# Reshaping a nanobody against a DUF1798 family protein

The starting design is a 118-residue nanobody that lies against a helical face of a DUF1798 family protein from Bacillaceae.

Target: MYTELLANTKMLKDLCDQSLKRLEDIKESELNEVDFYKEVKPFVDDTMAIADKWRELAIFWINKEFPKNLHPNQIDATHENIQHISIQSFYQDTKVKRFKNMYESIQYVLDNILVKVTTPN

Starting nanobody: EVQLVESGGGLVQPGGSLTLSCAASGSTSSIFLMAWYRQAPGKKRELVAGITRSRSTVYMDSVKGRFTISRDNAKNSVYLQMNSLRAEDTAVYYCAAGLKGSTEGYYWGQGTLVTVSS

This is the structural model for those sequences.
């Protein structure tokens, strides 16, 4: 029933991990030049297409199954934070602590969904 | 509307290799994601690997380093190179396509059987 929700949730976790890794690599480099149209926009557009689908699937699941301590507001906030870290991961002047806080907030919600969909009591 | 046709399944020995292919036809311009799923007997269907139009890839942990997903946008085709196959990889493998616009579910192929057995 929720195969697509689980798959999109796992894909977003991996894409957010890729974003964290990218920022860490940029912080270690001497020169960071990034082409918005060749690098940033394609990655962010692809990530957000998956996140859009995930948001609809997650909201449908919440409205059907009523999982405890998960609300549509958290889904919308997570969707917004995924966009933020996807963009910010490309820029050397990004504040690492603030980025990691958003990353951890995203992963908390995504992990909660994985657990609750697979153990729906 | 999109149609997906898988090919390349078969019987292989442990440690062997196979390449799966999936060709998409129909209204393919809105496909943002192509993916391989698998379903072993008595198990739920699970994501194996996915690739976006811009070629960002994701893999399930158990196949990282062994499987490679790729796509040929000109042919509307996606491939799964499977190396170092194990008995646990035995499953029906399904091609899936996600379309931009979130009101529809994924489109699915009919599946191709991969059996890893000595």
């Amino acid at each position: 029933m929720y195969t697509e929700l689980l798959a999109n949730t796992k894909m977003l976790k991996d894409l957010c991990d890729q974003s964290l890794k990218r920022l860490e690599d940029i912080k270690e480099s001497e020169l960071n030049e990034v082409d918005f149209y060749k690098e940033v926009k394609p990655f962010v557009d692809d990530t957000m297409a998956i996140a859009d689908k995930w948001r609809e699937l997650a909201i449908f699941w919440i409205n059907k199954e009523f999982p405890k301590n998960l609300h549509p507001n958290q889904i919308d906030a997570t969707h917004e934070n995924i966009q933020h870290i996807s963009i910010q991961s490309f820029y050397q002047d990004t504040k690492v602590k603030r980025f990691k806080n958003m990353y951890e907030s995203i992963q908390y919600v995504l992990d909660n969904i994985l657990v609750k969909v697979t153990t729906p009591n | 509307e999109v149609q997906l046709v898988e090919s390349g399944g078969g019987l292989v020995q442990p440690g062997g290799s196979l390449t799966l292919s999936c060709a998409a036809s129909g209204s393919t311009s809105s496909i943002f994601l192509m993916a391989w799923y698998r379903q072993a007997p008595g198990k739920k269907r699970e994501l194996v690997a996915g690739i976006t139009r811009s070629r960002s890839t994701v893999y399930m942990d158990s196949v990282k380093g062994r499987f490679t997903i790729s796509r040929d946008n000109a042919k509307n085709s996606v491939y799964l190179q499977m190396n170092s196959l194990r008995a646990e990889d035995t499953a029906v493998y399904y091609c899936a396509a996600g379309l931009k616009g979130s009101t529809e579910g994924y489109y699915w192929g009919q599946g191709t059987l991969v059996t890893v057995s000595s």

Numbering is sequential along each chain and follows no antibody scheme. The binder's Leu33, Tyr37, Leu47 and Val58 cover a patch around the target's Ala7 and Met11. Of its three binding loops, CDR1 rests on target Ala49 and Ile50, CDR2 hydrogen-bonds to Asp46 and Gln18, and CDR3 reaches Glu4, Asn8 and Lys53.

All structures and binding effects here come from computation rather than measurement. Each step makes substitutions in the template, the best binder design so far.

## Step 1: Threonine 52 to leucine, serine 56 to isoleucine

In CDR2, Thr52 lies against and hydrogen-bonds to target Asp46, while Ser56 grazes target Phe43. The predicted effect on binding is favorable, and the pair enters the template.

Leu52 now contacts target Asp46 and Ile50, and Ile56 covers target Phe43 and Asp46. Binder Tyr59 gains a backbone hydrogen bond with target Asp14. Burying nonpolar surface probably outweighs losing threonine's hydrogen bond.

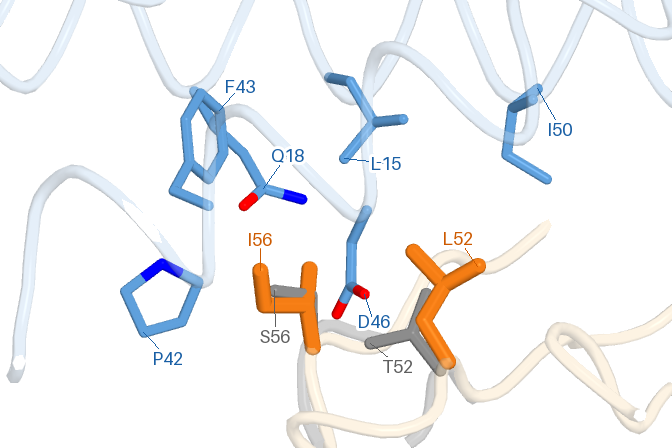
Threonine 52 to leucine and serine 56 to isoleucine, with old side chains gray, new ones orange, and target residues, including Phe43, Asp46 and Ile50, blue. Dashes in these pictures mark polar contacts in a single prediction; the text counts only contacts that most of the models share.

## Step 2: Lysine 100 to aspartate, threonine 103 to isoleucine

In CDR3, Lys100 has no lasting target contact, and Thr103 brushes target Lys53 and Glu56. Once both substitutions are in, affinity is predicted to be higher, and they are carried forward.

Neither position gains a contact, so the contacts do not explain the improvement, and neither substitution can take sole credit.

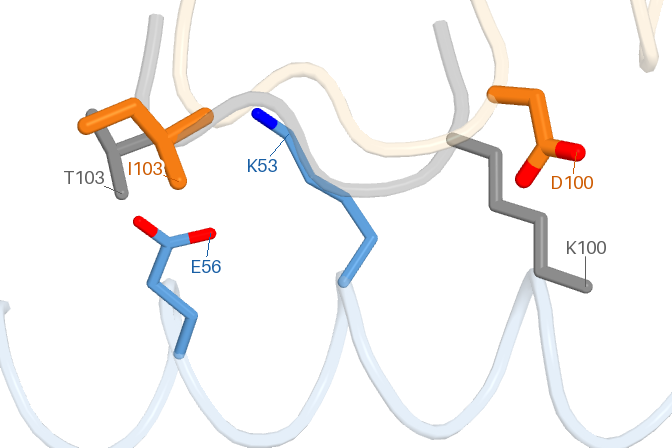
Lysine 100 to aspartate and threonine 103 to isoleucine, with target Lys53 and Glu56.

## Step 3: Serine 54 to isoleucine

Ser54 in CDR2 rests on target Pro42 and makes side-chain and backbone hydrogen bonds with target Asp46. When you put isoleucine here, predicted affinity falls sharply, so the template stands.

The variant cannot be placed reliably on the target. Isoleucine branches at its beta carbon, which may crowd the backbone's approach to that aspartate.

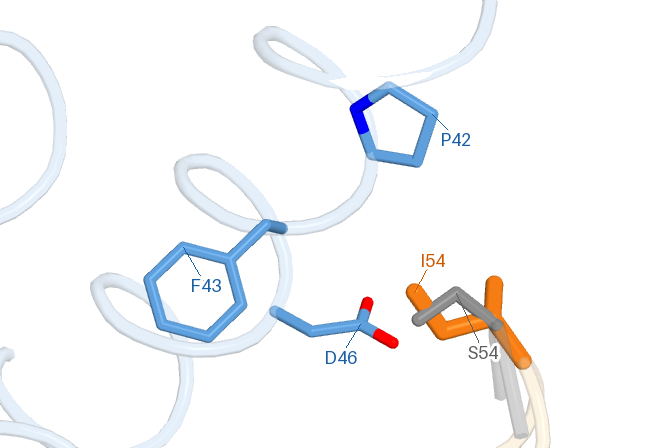
Serine 54 to isoleucine, with target Pro42, Phe43 and Asp46.

## Step 4: Serine 54 to aspartate

The same serine, bonded to target Asp46, now becomes an acid. This seems not to matter for computed binding, and serine stays.

Asp54 keeps the backbone bond and contacts target Pro42 and Asp46, while binder Ile56 gains packing against the latter. These contacts may offset the repulsion between neighboring negative charges.

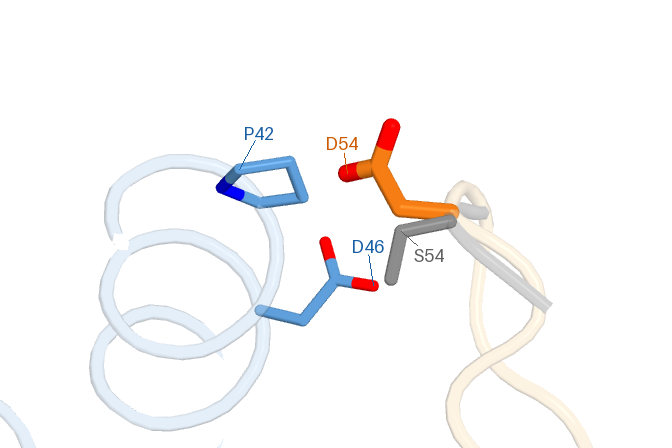
Serine 54 to aspartate, with target Pro42 and Asp46.

## Step 5: Tyrosine 106 to glutamate

Tyr106 in CDR3 meets target Glu4 through packing and a backbone hydrogen bond, and also hydrogen-bonds to target Asn8. With glutamate, the modelled interface is plausibly as stable as before, and the template is unchanged.

Glu106 finds no steady partner, but gains elsewhere may compensate. Binder Phe32 touches target Asp46, binder Lys64 forms a salt bridge with target Asp17, and binder Gly101 makes a backbone bond with target Asn8.

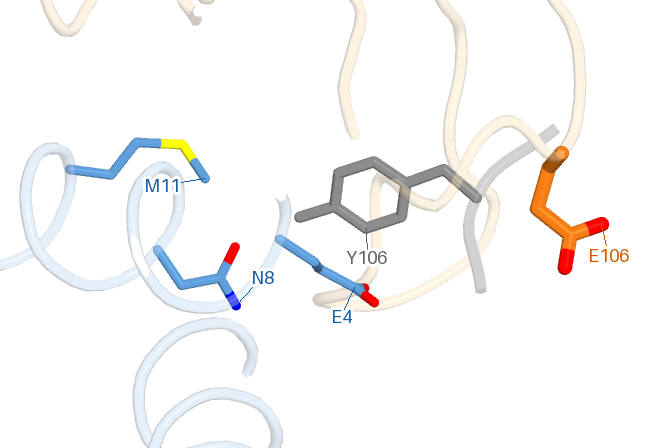
Tyrosine 106 to glutamate, with target Glu4, Asn8 and Met11.

## Step 6: Leucine 52 to asparagine, glycine 105 to alanine

The template's Leu52 sits among target Leu15, Asp46 and Ile50, while Gly105 in CDR3 skims target Glu4. If these substitutions go ahead, the template is expected to remain much the better binder.

No dependable binding arrangement emerges. A polar amide may suit leucine's largely greasy site poorly, though losing glycine's flexibility could also matter.

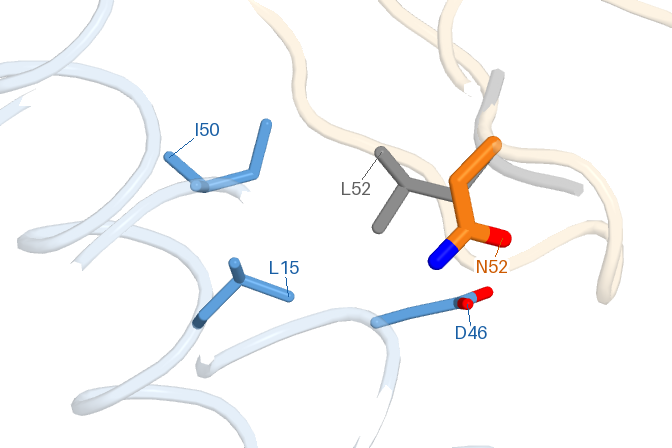
Leucine 52 to asparagine, laid onto the earlier design's pose, with target Leu15, Asp46 and Ile50.

## Step 7: Leucine 52 to tyrosine, arginine 53 to asparagine

Leu52 reaches target Leu15 and Ile50, whereas its CDR2 neighbor Arg53 only brushes target Asp46. The predicted effect is strongly detrimental, and the pair is dropped.

The binder's placement becomes uncertain. Tyrosine may be too bulky for leucine's space, although the lost positive charge could contribute.

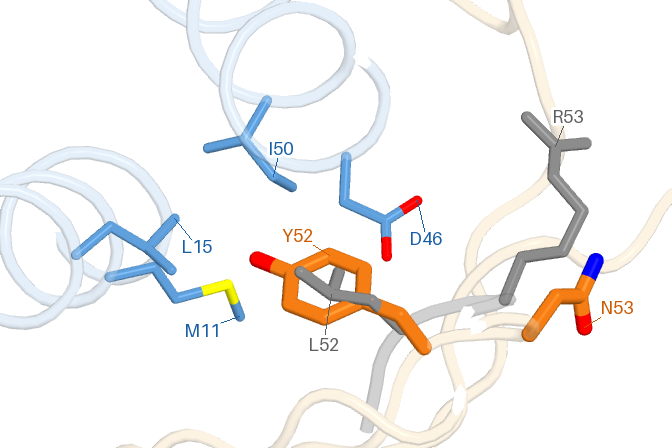
Leucine 52 to tyrosine and arginine 53 to asparagine, with target Met11, Leu15, Asp46 and Ile50.

## Step 8: Leucine 52 to lysine, serine 54 to threonine

Both old residues meet target Asp46, leucine by packing and serine by hydrogen bonding. With lysine and threonine in the sequence, expected affinity is far lower, and neither is kept.

There is no trustworthy complex to inspect. Lysine may bury a charge among nonpolar groups, and threonine shares the beta branching suspected in step 3.

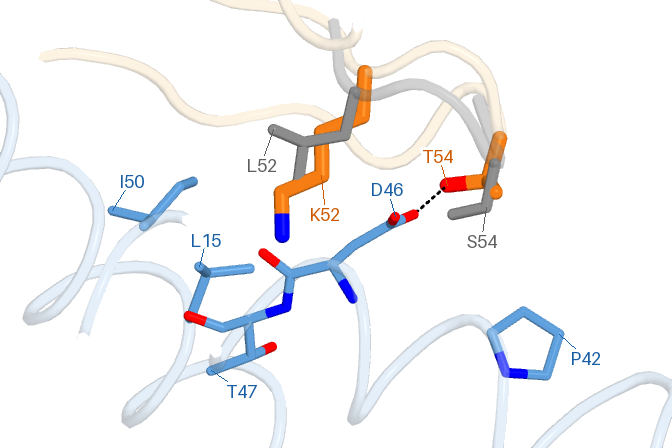
Leucine 52 to lysine and serine 54 to threonine, with target Leu15, Pro42, Asp46 and Ile50.

## Step 9: Tyrosine 59 to alanine

In the template, Tyr59 of CDR2 makes only glancing contact with target Asp14. When you put in alanine, predicted affinity roughly holds, and the template stays.

Ala59 makes the same faint contact, suggesting that the ring adds little to the interface.

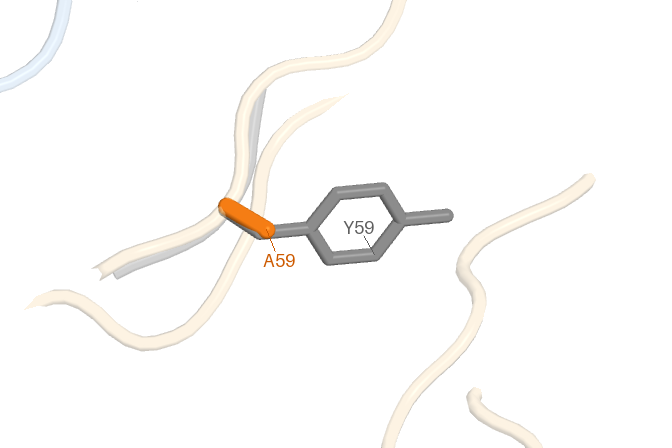
Tyrosine 59 to alanine, with no target residue near enough to draw.

## Step 10: Leucine 52 to tyrosine, threonine 57 to glutamate

Leu52 contacts target Leu15, Asp46 and Ile50, and Thr57, further along CDR2, has a backbone hydrogen bond with target Gln18. The pair seems to hurt modelled binding badly and is discarded.

The contacts cannot be assigned with confidence. Tyrosine is shared with step 7, which points toward its bulk without clearing the glutamate.

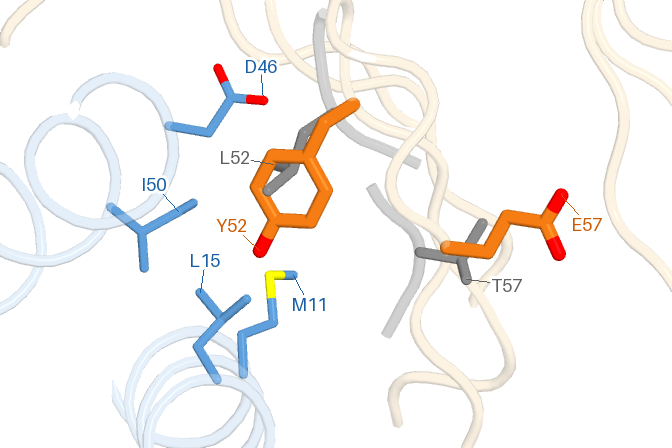
Leucine 52 to tyrosine and threonine 57 to glutamate, with target Met11, Leu15, Asp46 and Ile50.

## Step 11: Phenylalanine 32 to proline, leucine 52 to valine

Phe32 in CDR1 covers target Ala49 and Ile50, sharing the latter with binder Leu52. After these substitutions, the computed interface is plausibly far less stable, so the template is retained.

No convincing docked structure results. Both smaller side chains probably leave nonpolar surface uncovered, and proline may also distort the loop.

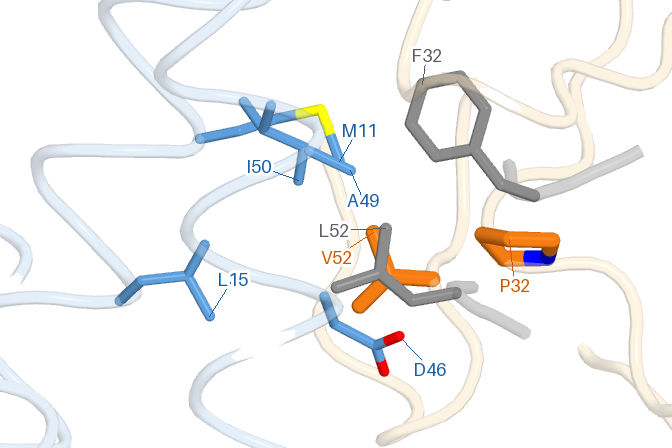
Phenylalanine 32 to proline and leucine 52 to valine, with target Leu15, Ala49 and Ile50.

## Step 12: Isoleucine 56 to serine

Ile56, which leans on target Phe43, returns to its starting identity. If this goes ahead, the template is predicted to remain the better binder by far.

Ser56 hardly reaches that ring, the binder shifts, and its Tyr106 loses packing against target Glu4. This reversal isolates one substitution from step 1 and suggests that isoleucine helps anchor the whole nanobody.

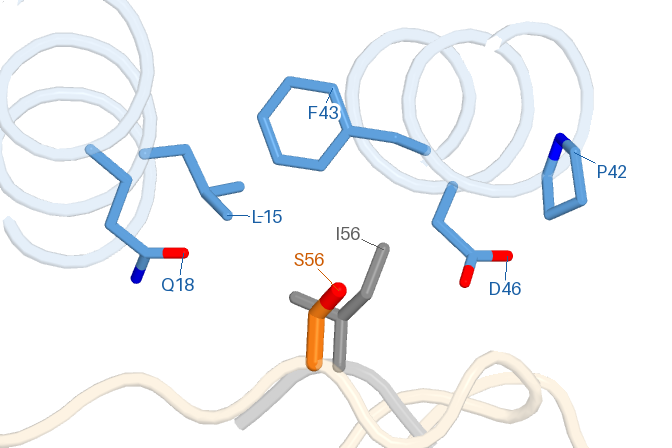
Isoleucine 56 to serine, with target Pro42, Phe43 and Asp46.

## Step 13: Isoleucine 56 to proline, tyrosine 106 to aspartate

Ile56 contacts target Phe43, while Tyr106 engages target Glu4 and Asn8. The computed effect on binding is severely detrimental, and both are left behind.

How this variant sits is unresolved. Since position 106 accepts an acid in step 5, the likelier cause is proline, which constrains the backbone and lacks isoleucine's reach.

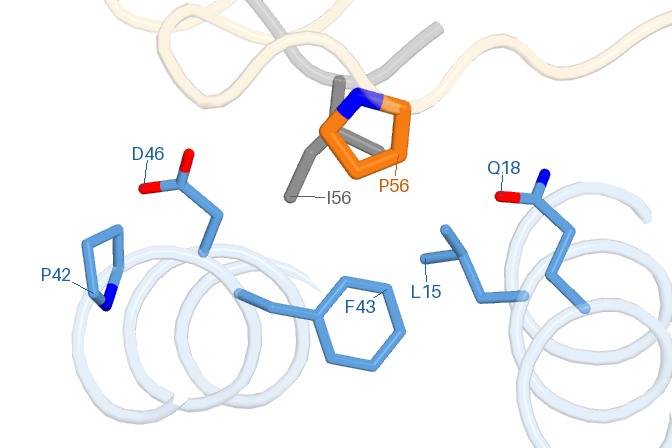
Isoleucine 56 to proline, with target Pro42, Phe43 and Asp46.

## Step 14: Arginine 53 to histidine

Arg53 only grazes target Asp46. Once histidine is in, predicted affinity is about unchanged, and arginine stays.

His53 is equally peripheral, though binder Ile56 gains packing on that aspartate. Arginine's charge appears dispensable here.

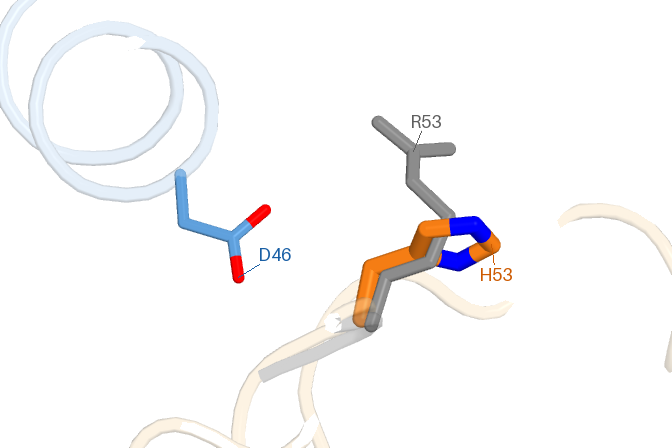
Arginine 53 to histidine, with target Asp46.

## Step 15: Serine 54 to arginine

Ser54 touches target Pro42 and hydrogen-bonds to target Asp46. When you put arginine here, predicted affinity rises, and the variant becomes the template.

Arg54 lies along target Pro42, Asp45 and Asp46, forms salt bridges with both acids and keeps the backbone bond. Binder Ile56 adds packing and a backbone bond with target Asp46. Arginine, unbranched near its backbone, probably delivers a complementary charge without crowding.

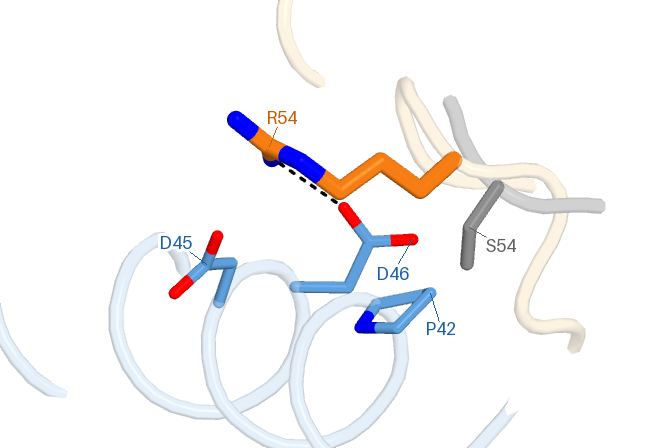
Serine 54 to arginine, with target Pro42, Asp45 and Asp46.

## Step 16: Glycine 101 to asparagine, glutamate 104 to isoleucine

In CDR3, Gly101 has no persistent target partner, and Glu104 skims target Lys53. The pair seems to make little difference to predicted binding and is not adopted.

Asn101 stays unengaged, while Ile104 settles against target Leu57. An added nonpolar contact need not improve a design.

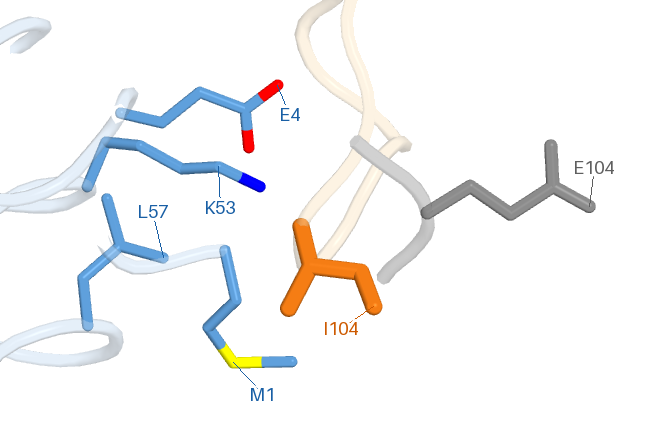
Glutamate 104 to isoleucine, with target Lys53 and Leu57.

## Step 17: Arginine 54 to serine, valine 58 to threonine

Arg54 pairs with target Asp45 and Asp46, and Val58 in CDR2 rests on target Met11, Asp14 and Leu15. After both substitutions, the modelled interface is plausibly less stable, and the template stands.

Thr58 keeps valine's partners, but Ser54 cannot form the salt bridges. Binder Ile56 loses its contacts with target Asp46, and binder Ser102 its backbone bond with target Lys53. Undoing step 15 could explain the decline, leaving threonine's share uncertain.

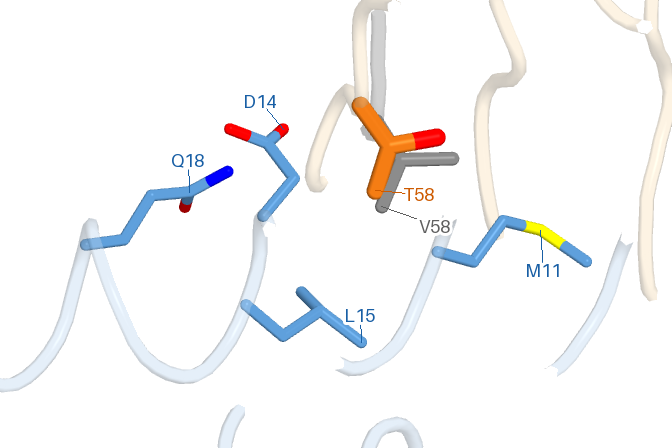
Valine 58 to threonine, with target Met11, Asp14 and Leu15.

## The resulting design and what the target wants

Best design overall: EVQLVESGGGLVQPGGSLTLSCAASGSTSSIFLMAWYRQAPGKKRELVAGILRRRITVYMDSVKGRFTISRDNAKNSVYLQMNSLRAEDTAVYYCAAGLDGSIEGYYWGQGTLVTVSS

It carries Leu52 and Ile56 from step 1, Asp100 and Ile103 from step 2, and Arg54 from step 15. It is predicted to bind far better than the start, with a confidently modelled interface.

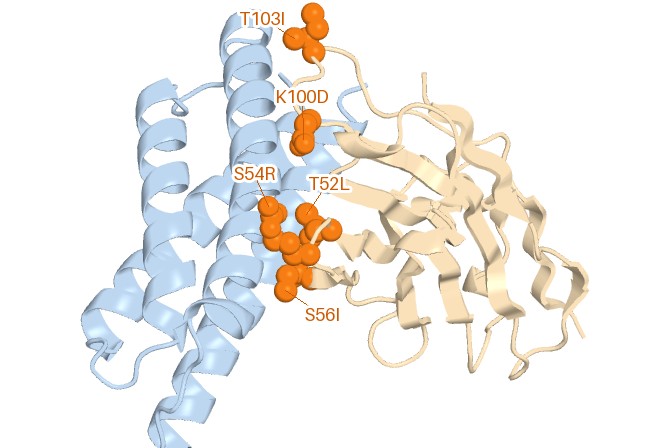
The final complex, with the target pale blue, the binder pale orange and side chains that differ from the start as orange spheres.

The predictions favor a CDR2 that combines nonpolar packing with well-placed charge: isoleucine at 56 against target Phe43, arginine at 54 beside target Asp45 and Asp46, and probably leucine at 52 against target Ile50. Binder Phe32, Leu33, Tyr37, Leu47 and Val58 supply the surrounding packing, though none is tested alone. Binder positions 53, 59 and 106 each tolerate a quite different side chain, and its Asp100 and Ile103 are favored as a pair for unclear reasons.

The predictions disfavor serine, and probably proline, at binder position 56, and isoleucine, perhaps any beta-branched residue, at 54. They also caution against polar, charged, aromatic or shorter side chains at 52, although every substitution there comes with a second one.